# Designing a minibinder against 3-dehydroquinate dehydratase

Our target is 3-dehydroquinate dehydratase from Candidatus Vidania fulgoroideae.

Target sequence: MKKILIINGPNINMLGIREPKKYGKNKLSYINNKIKEKFEKKIKLFFFQSNSEEKIIKKIHKSYKKINYIIINPAGFSYNSYSILDAMLSVDIKYIEVHITNIFSRKDRDRSIFSRNAICIISGMGYMGYISALKFLIKI

Starting minibinder: SKVLDFKVDLDKKIITILVRMSDTDNPDEGELLIVTIPFNKKADFDILYNELMAAGTDEGRKAFLKDFNGI

Predicted structure:
């Protein structure tokens, strides 16, 4: 059974609380429970959210040789946290990058700093992007 | 919710999906969203692309993408 860690960056804990028209009205805990229920017989799922670069880096390091794939929504760290990116690269765990909104429709076609080394980027589907990522990772 | 259209860019390894997100059953209501899935490696892109093509007709492919996106 594959072991998959879902990492959510800063302020993702505010889902369902602020800007529900933009980010949806479901809280992160509800989203995580729905994902867990859907995949619990196929995948061993771990969830982690932090506003702290240091805590995310430590979580990534602890995943070394223990986690098969990561799904990361870097949130506000997408454009400036080279420290998290370096941690991801150091553990050699393949990952999918997910964004709640479509980052490609708002800006220049450049990806976040995480995008170049990701398997793929899934952007614009709200929390369903995590589901799409998991369905893909089951196949590989 | 409904998949209205999709595009495949084989050279850039991108699947782009046009979705109408609706809380109602009215097919002409709801917000239009563009879902973008670029891949870095051909081998990973082909896993999704081959499933999409195996779904057959355009209607079959839209249904596959609807299920893949969890809508």
């Amino acid at each position: 059974m594959k072991k998959i860690l879902i990492i959510n960056g800063p302020n993702i804990n505010m889902l369902g609380i602020r800007e529900p028209k933009k980010y949806g009205k479901n809280k992160l805990s509800y989203i995580n429970n729905k994902i867990k229920e859907k995949f619990e017989k196929k995948i061993k799922l771990f969830f982690f959210q932090s506003n702290s670069e240091e805590k995310i880096i430590k979580k990534i390091h602890k995943s070394y040789k223990k986690i098969n794939y990561i799904i990361i929504n870097p949130a506000g760290f997408s454009y400036n946290s080279y420290s998290i990116l370096d941690a991801m690269l150091s553990v050699d765990i393949k990952y999918i990058e997910v964004h709640i909104t479509n980052i490609f429709s708002r800006k220049d076609r450049d990806r976040s700093i995480f995008s170049r080394n990701a398997i793929c980027i899934i952007s614009g589907m709200g929390y369903m992007g995590y589901i799409s990522a998991l369905k893909f990772l089951i196949k590989i | 919710s409904k998949v209205l259209d999709f595009k495949v860019d084989l050279d850039k390894k991108i699947i782009t999906i046009l979705v109408r997100m609706s809380d109602t059953d009215n097919p002409d209501e709801g917000e239009l969203l563009i879902v973008t899935i670029p891949f870095n490696k051909k081998a990973d892109f082909d896993i999704l692309y081959n499933e999409l093509m195996a779904a057959g007709t355009d209607e079959g492919r839209k249904a596959f993408l609807k299920d893949f996106n969890g809508i």

Every structure here is computed, and every verdict on binding comes from a prediction about the interface rather than a measurement.

## L48F

We begin with L48F, which is predicted to bind far worse than the starting design, our initial template. L48, in the binder's first helix, rests against the target's F136. With phenylalanine there, no reliable bound arrangement emerges, so we have no new contacts to inspect. Perhaps the larger, rigid ring cannot fit where leucine does.

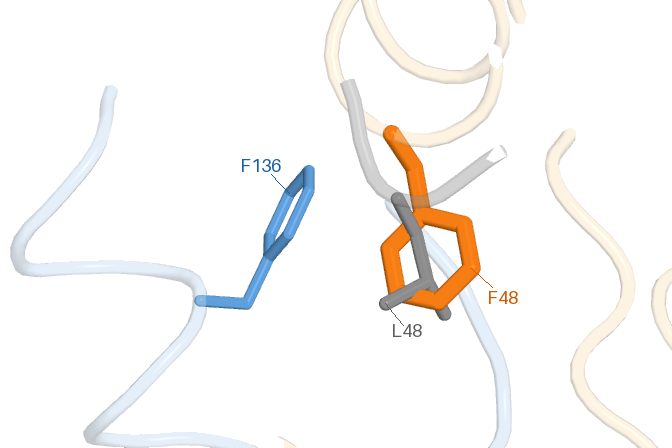
L48F beside the target's F136, with the old side chain in gray, the new one in orange and target residues in blue. The close-ups each come from a single predicted structure, whose polar contacts are dashed; only those that persist from model to model count as bonds in the text.

## I47Y

Next door, I47Y is expected to reduce affinity sharply. The binder's I47 lies against the target's F136 and I140, and the tyrosine variant cannot be placed on the target with confidence. Extra bulk and a polar hydroxyl may both be awkward on this greasy patch.

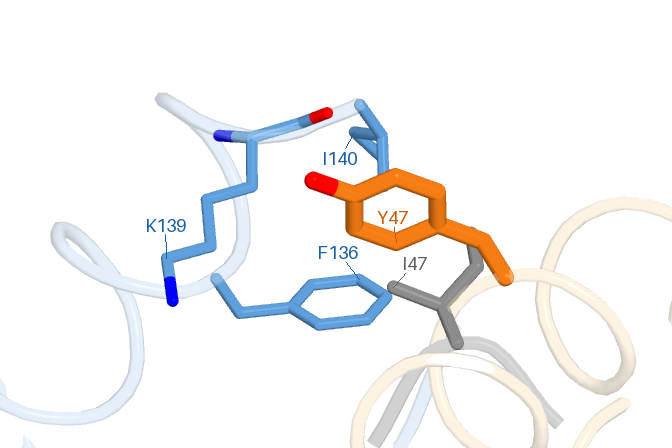
I47Y with target residues F136, K139 and I140.

## F68E

In the binder's second helix, F68E is computed to be highly unfavorable. F68 nestles against the target's S132, K135 and F136, and its backbone hydrogen-bonds to S132. You might imagine glutamate pairing with K135, but no convincing complex forms. The likely cost is trading a broad hydrophobic surface for a charge that prefers water.

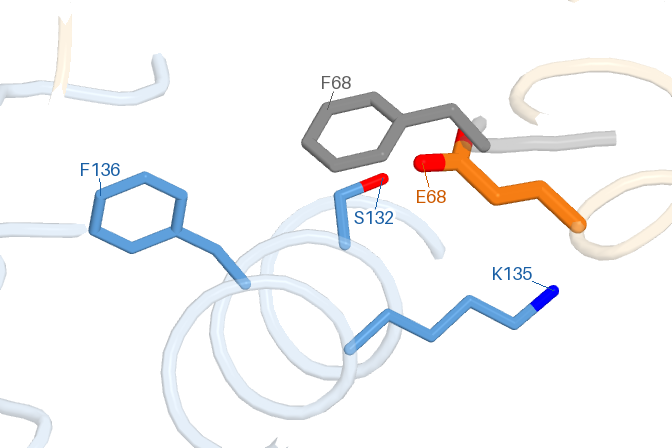
F68E with target residues S132, K135 and F136.

## L33I

The L33I variant is predicted to bind much worse. L33, on the binder's third strand, only grazes the target's G124, and isoleucine leaves the binding mode uncertain. So light a contact does not explain so large an effect.

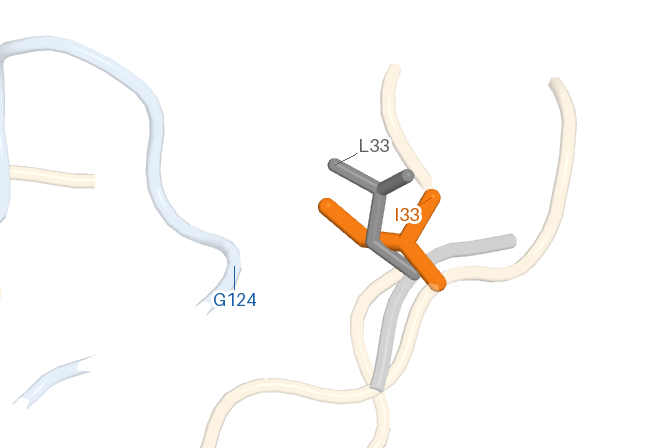
L33I near the target's G124, with the variant superimposed on the earlier design's pose.

## N69L

Back in the second helix, N69L is expected to enhance affinity greatly. Both asparagine and leucine lie against the target's M125, so the partner stays the same while the chemistry changes. Leucine plausibly gives methionine a better nonpolar surface than an amide can. Elsewhere, the binder's I47 picks up the target's K139, and the binder's F39 lets go of the target's I119. This variant becomes the template.

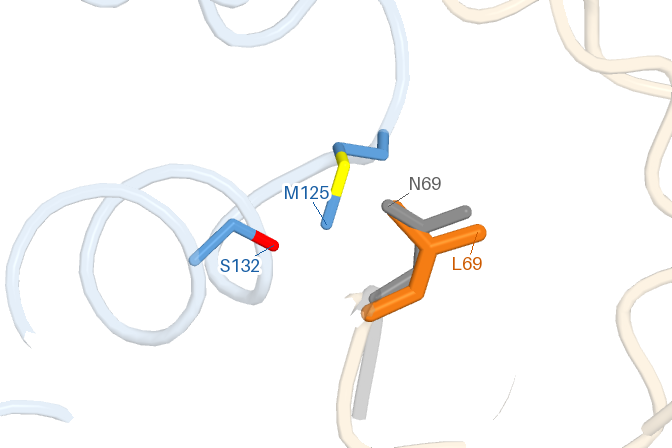
N69L with target residues M125 and S132.

## V35W

With V35W, the design is predicted to bind far worse than our new template. V35, on the third strand, also touches the target's M125, and tryptophan leaves us without a trustworthy complex. The big indole probably crowds a strand that runs close to the target.

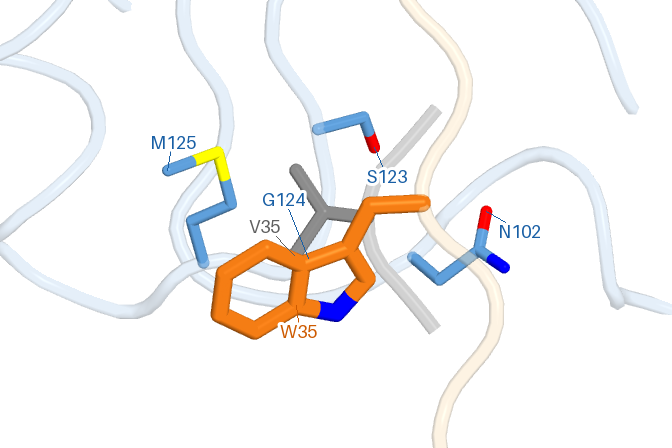
V35W with target residues N102, S123, G124 and M125.

## P38R

Farther along that strand, P38R is computed to be favorable. Proline contacts the target's F104 and I121 and makes a backbone hydrogen bond with I121. Arginine keeps both interactions with I121, though F104 drops away in this model. The binder's N40 also loses its hydrogen bond to the target's R111 and its backbone pairing with I119.

The contacts, then, do not explain the gain. One possibility is that the strand benefits from shedding proline, which restricts the backbone and lacks an amide hydrogen. We carry R38 forward.

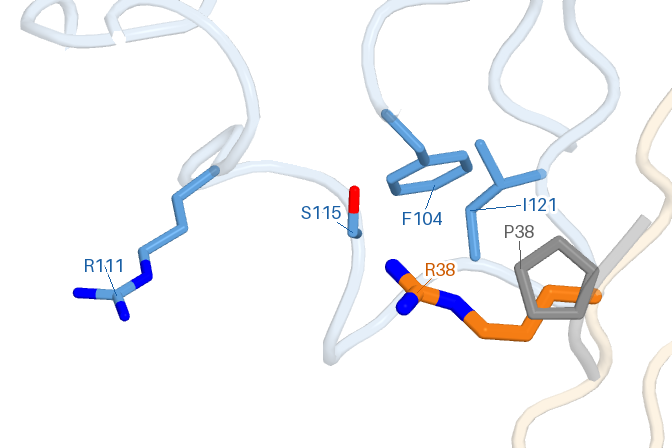
P38R with target residues F104, R111, S115 and I121.

## R38A

Trimming that side chain with R38A is expected to leave affinity about the same. Alanine touches the target's F104 in place of I121, while the backbone bond to I121 persists. Arginine's length and charge appear dispensable, but the template keeps R38.

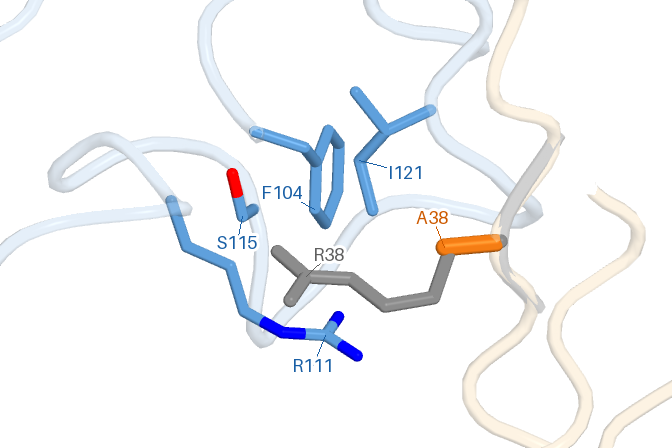
R38A with target residues F104, R111, S115 and I121.

## R38Q

R38Q is computed to be essentially neutral. Glutamine gives up arginine's packing against the target's I121 and retains the backbone hydrogen bond. That suggests the main chain matters most here. The template is unchanged.

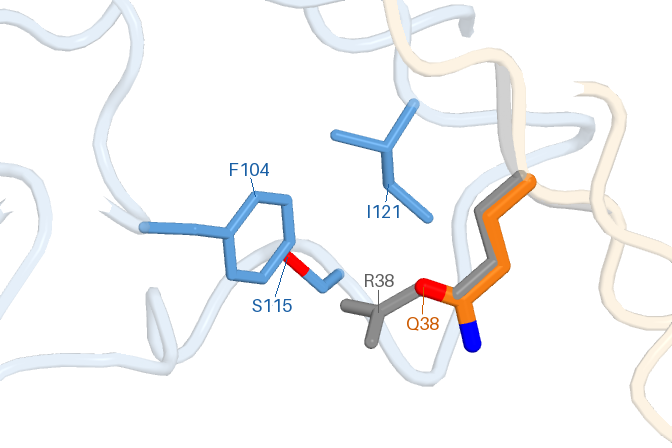
R38Q with target residues F104, S115 and I121.

## F39L

One position along, F39L is expected to reduce affinity drastically. The binder's F39 sits against the target's C120 and F136, and with leucine the complex is no longer confidently modelled. Being hydrophobic is apparently not enough: the ring's size and flat face may be needed to fill this space.

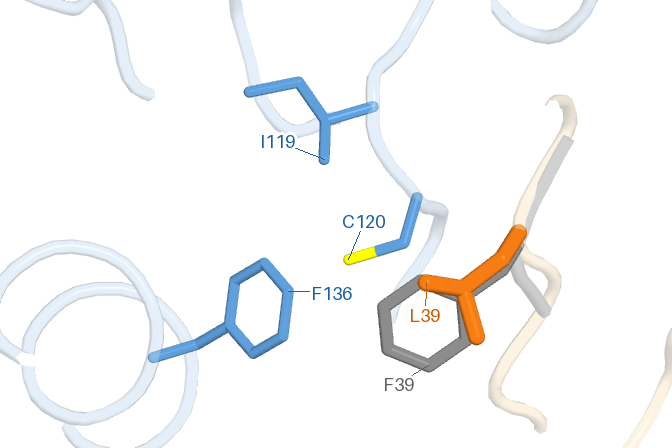
F39L with target residues I119, C120 and F136.

## G70D

In the loop at the binder's C-terminal end, G70D is predicted to bind better. Glycine merely brushes the target's M128, I131 and K135. Aspartate settles against the target's K38 and I131 and forms salt bridges with K38 and K135, while the binder's D67 gives up its own bridge to K135. A carboxylate lying between lysines seems well worth that exchange, and D70 joins the template.

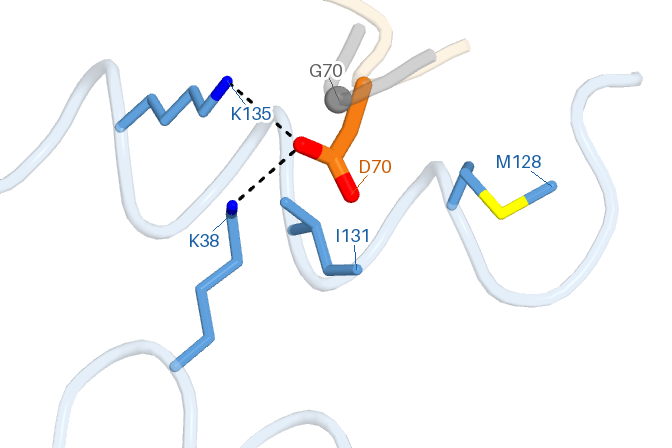
G70D with target residues K38, M128, I131 and K135.

## R38S

For R38S, the design is predicted to bind about as well as the template. In the current template, the binder's R38 touches both F104 and I121 of the target. Serine loses F104 but keeps the packing and backbone bond with I121. Such different side chains faring alike supports the idea that the earlier gain comes from removing proline. We stay with arginine.

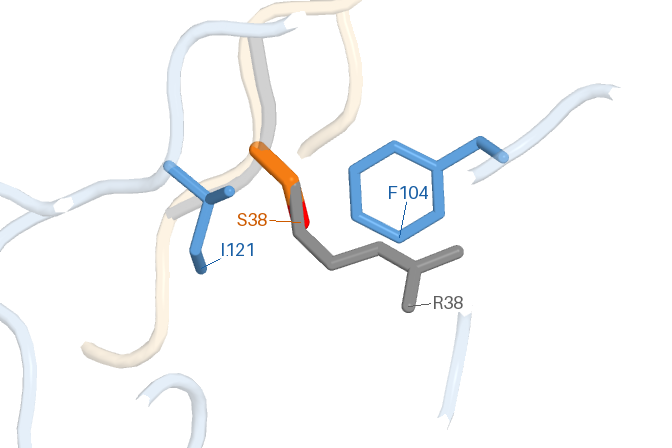
R38S with target residues F104 and I121.

## E51D

In the first helix, E51D is expected to have little effect on affinity. Glutamate both leans on the target's K139 and forms a salt bridge with it. The shorter aspartate keeps only the bridge, which appears to suffice. E51 remains in the template.

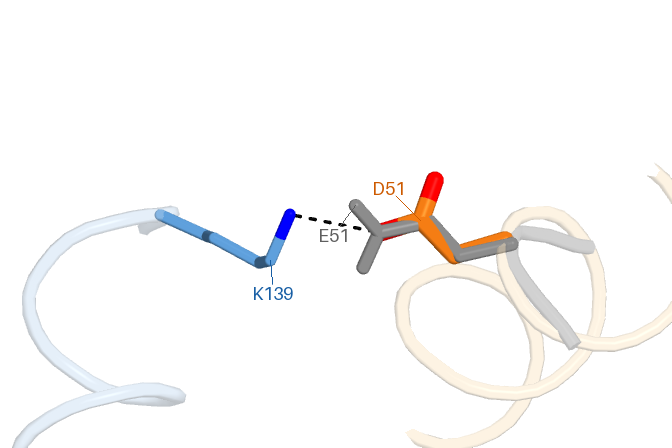
E51D with the target's K139.

## D70I

D70I is computed to be strongly unfavorable. Isoleucine makes contact with the target's M128, I131 and K135, but aspartate's salt bridges to the target's K38 and K135 are gone. The binder's D67 resumes its bridge to K135, and apparently neither that nor the nonpolar packing makes up the difference.

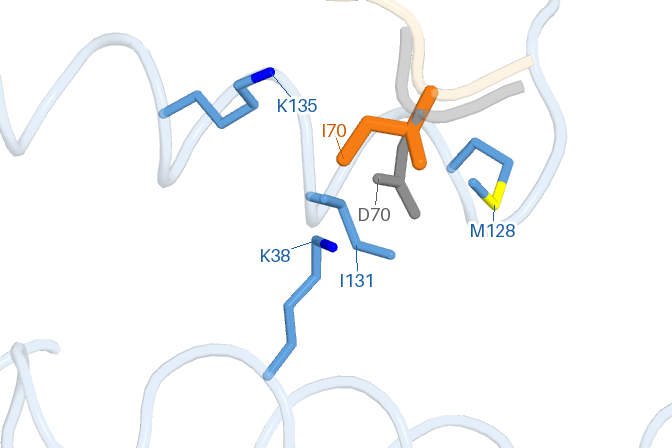
D70I with target residues K38, M128, I131 and K135.

## L69V

Shortening the neighboring residue with L69V is predicted to make the design bind far worse. Leucine reaches the target's M125, whereas valine only skims M128 and S132. The binder's L33 now touches M125 and its I37 touches C120, but its D70 loses the bridge to K135. Position 69 seems to need reach as well as hydrophobicity, and valine's branching near the backbone may also suit the helix poorly.

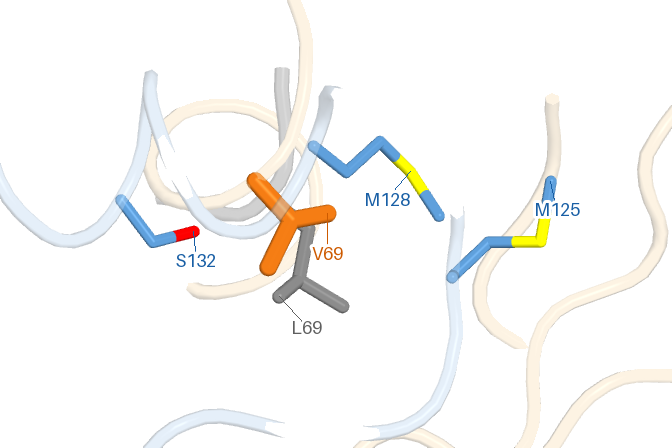
L69V with target residues M125, M128 and S132.

## M21I

On the binder's second strand, M21I is computed to make no real difference. Methionine has no consistent contact with the target, and isoleucine only just reaches the target's M125. This position looks peripheral, and the template keeps M21.

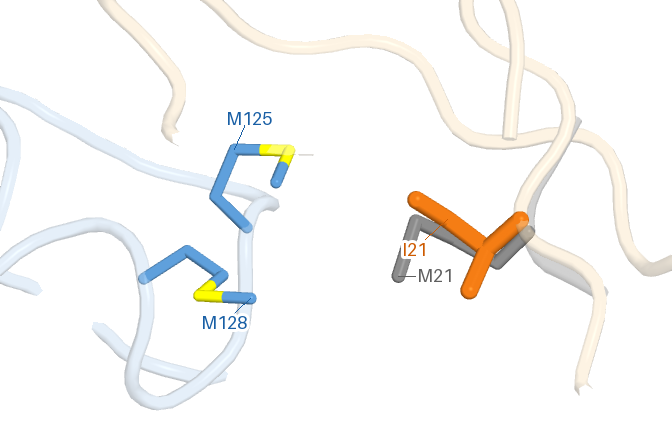
M21I with target residues M125 and M128.

## D70M

D70M is expected to reduce affinity substantially. Methionine spreads across the target's K38, M128, I131 and K135, and the binder's D67 again bridges to K135. Yet aspartate's salt bridges are lost, just as with isoleucine. We can infer that charge counts for more here than broad contact.

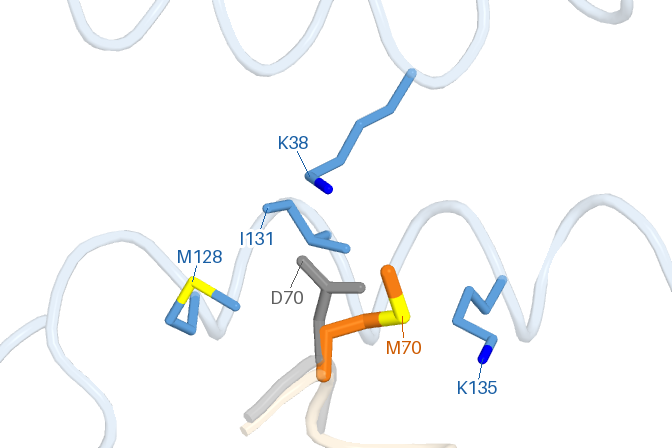
D70M with target residues K38, M128, I131 and K135.

## What this target wants

The best design combines N69L, P38R and G70D. It has a confidently modelled interface and is predicted to bind far better than the start.

Final sequence: SKVLDFKVDLDKKIITILVRMSDTDNPDEGELLIVTIRFNKKADFDILYNELMAAGTDEGRKAFLKDFLDI

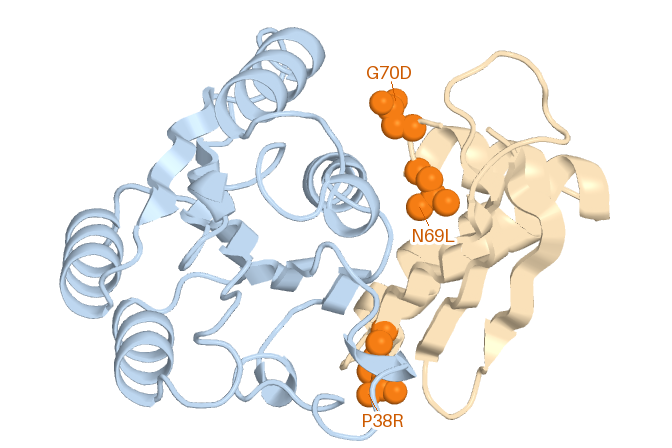
The whole final complex, with the target in pale blue, the binder in pale orange and the side chains that differ from the start as orange spheres.

So what do the predictions favor? They favor a binder strand lying along the target's own, with backbone hydrogen bonds from T36 to the target's S123 and from position 38 to its I121. Arginine, alanine, glutamine and serine serve about equally at 38, where proline is best avoided.

They favor closely fitted hydrophobic side chains around the target's F136: phenylalanine at binder positions 39 and 68, isoleucine at 47 and leucine at 48. Against the target's M125, they favor a compact valine at 35 and a longer leucine at 69. Bulky aromatics at 35, 47 or 48, smaller side chains at 39 or 69, and glutamate at 68 all carry large predicted penalties. So does isoleucine at 33, for reasons the contacts leave open.

Finally, they favor acids facing the target's lysines. Either glutamate or aspartate works at binder position 51, opposite K139. At 70, the predictions prefer aspartate, bridging the target's K38 and K135, to a hydrophobic side chain, even one that touches more of the surface.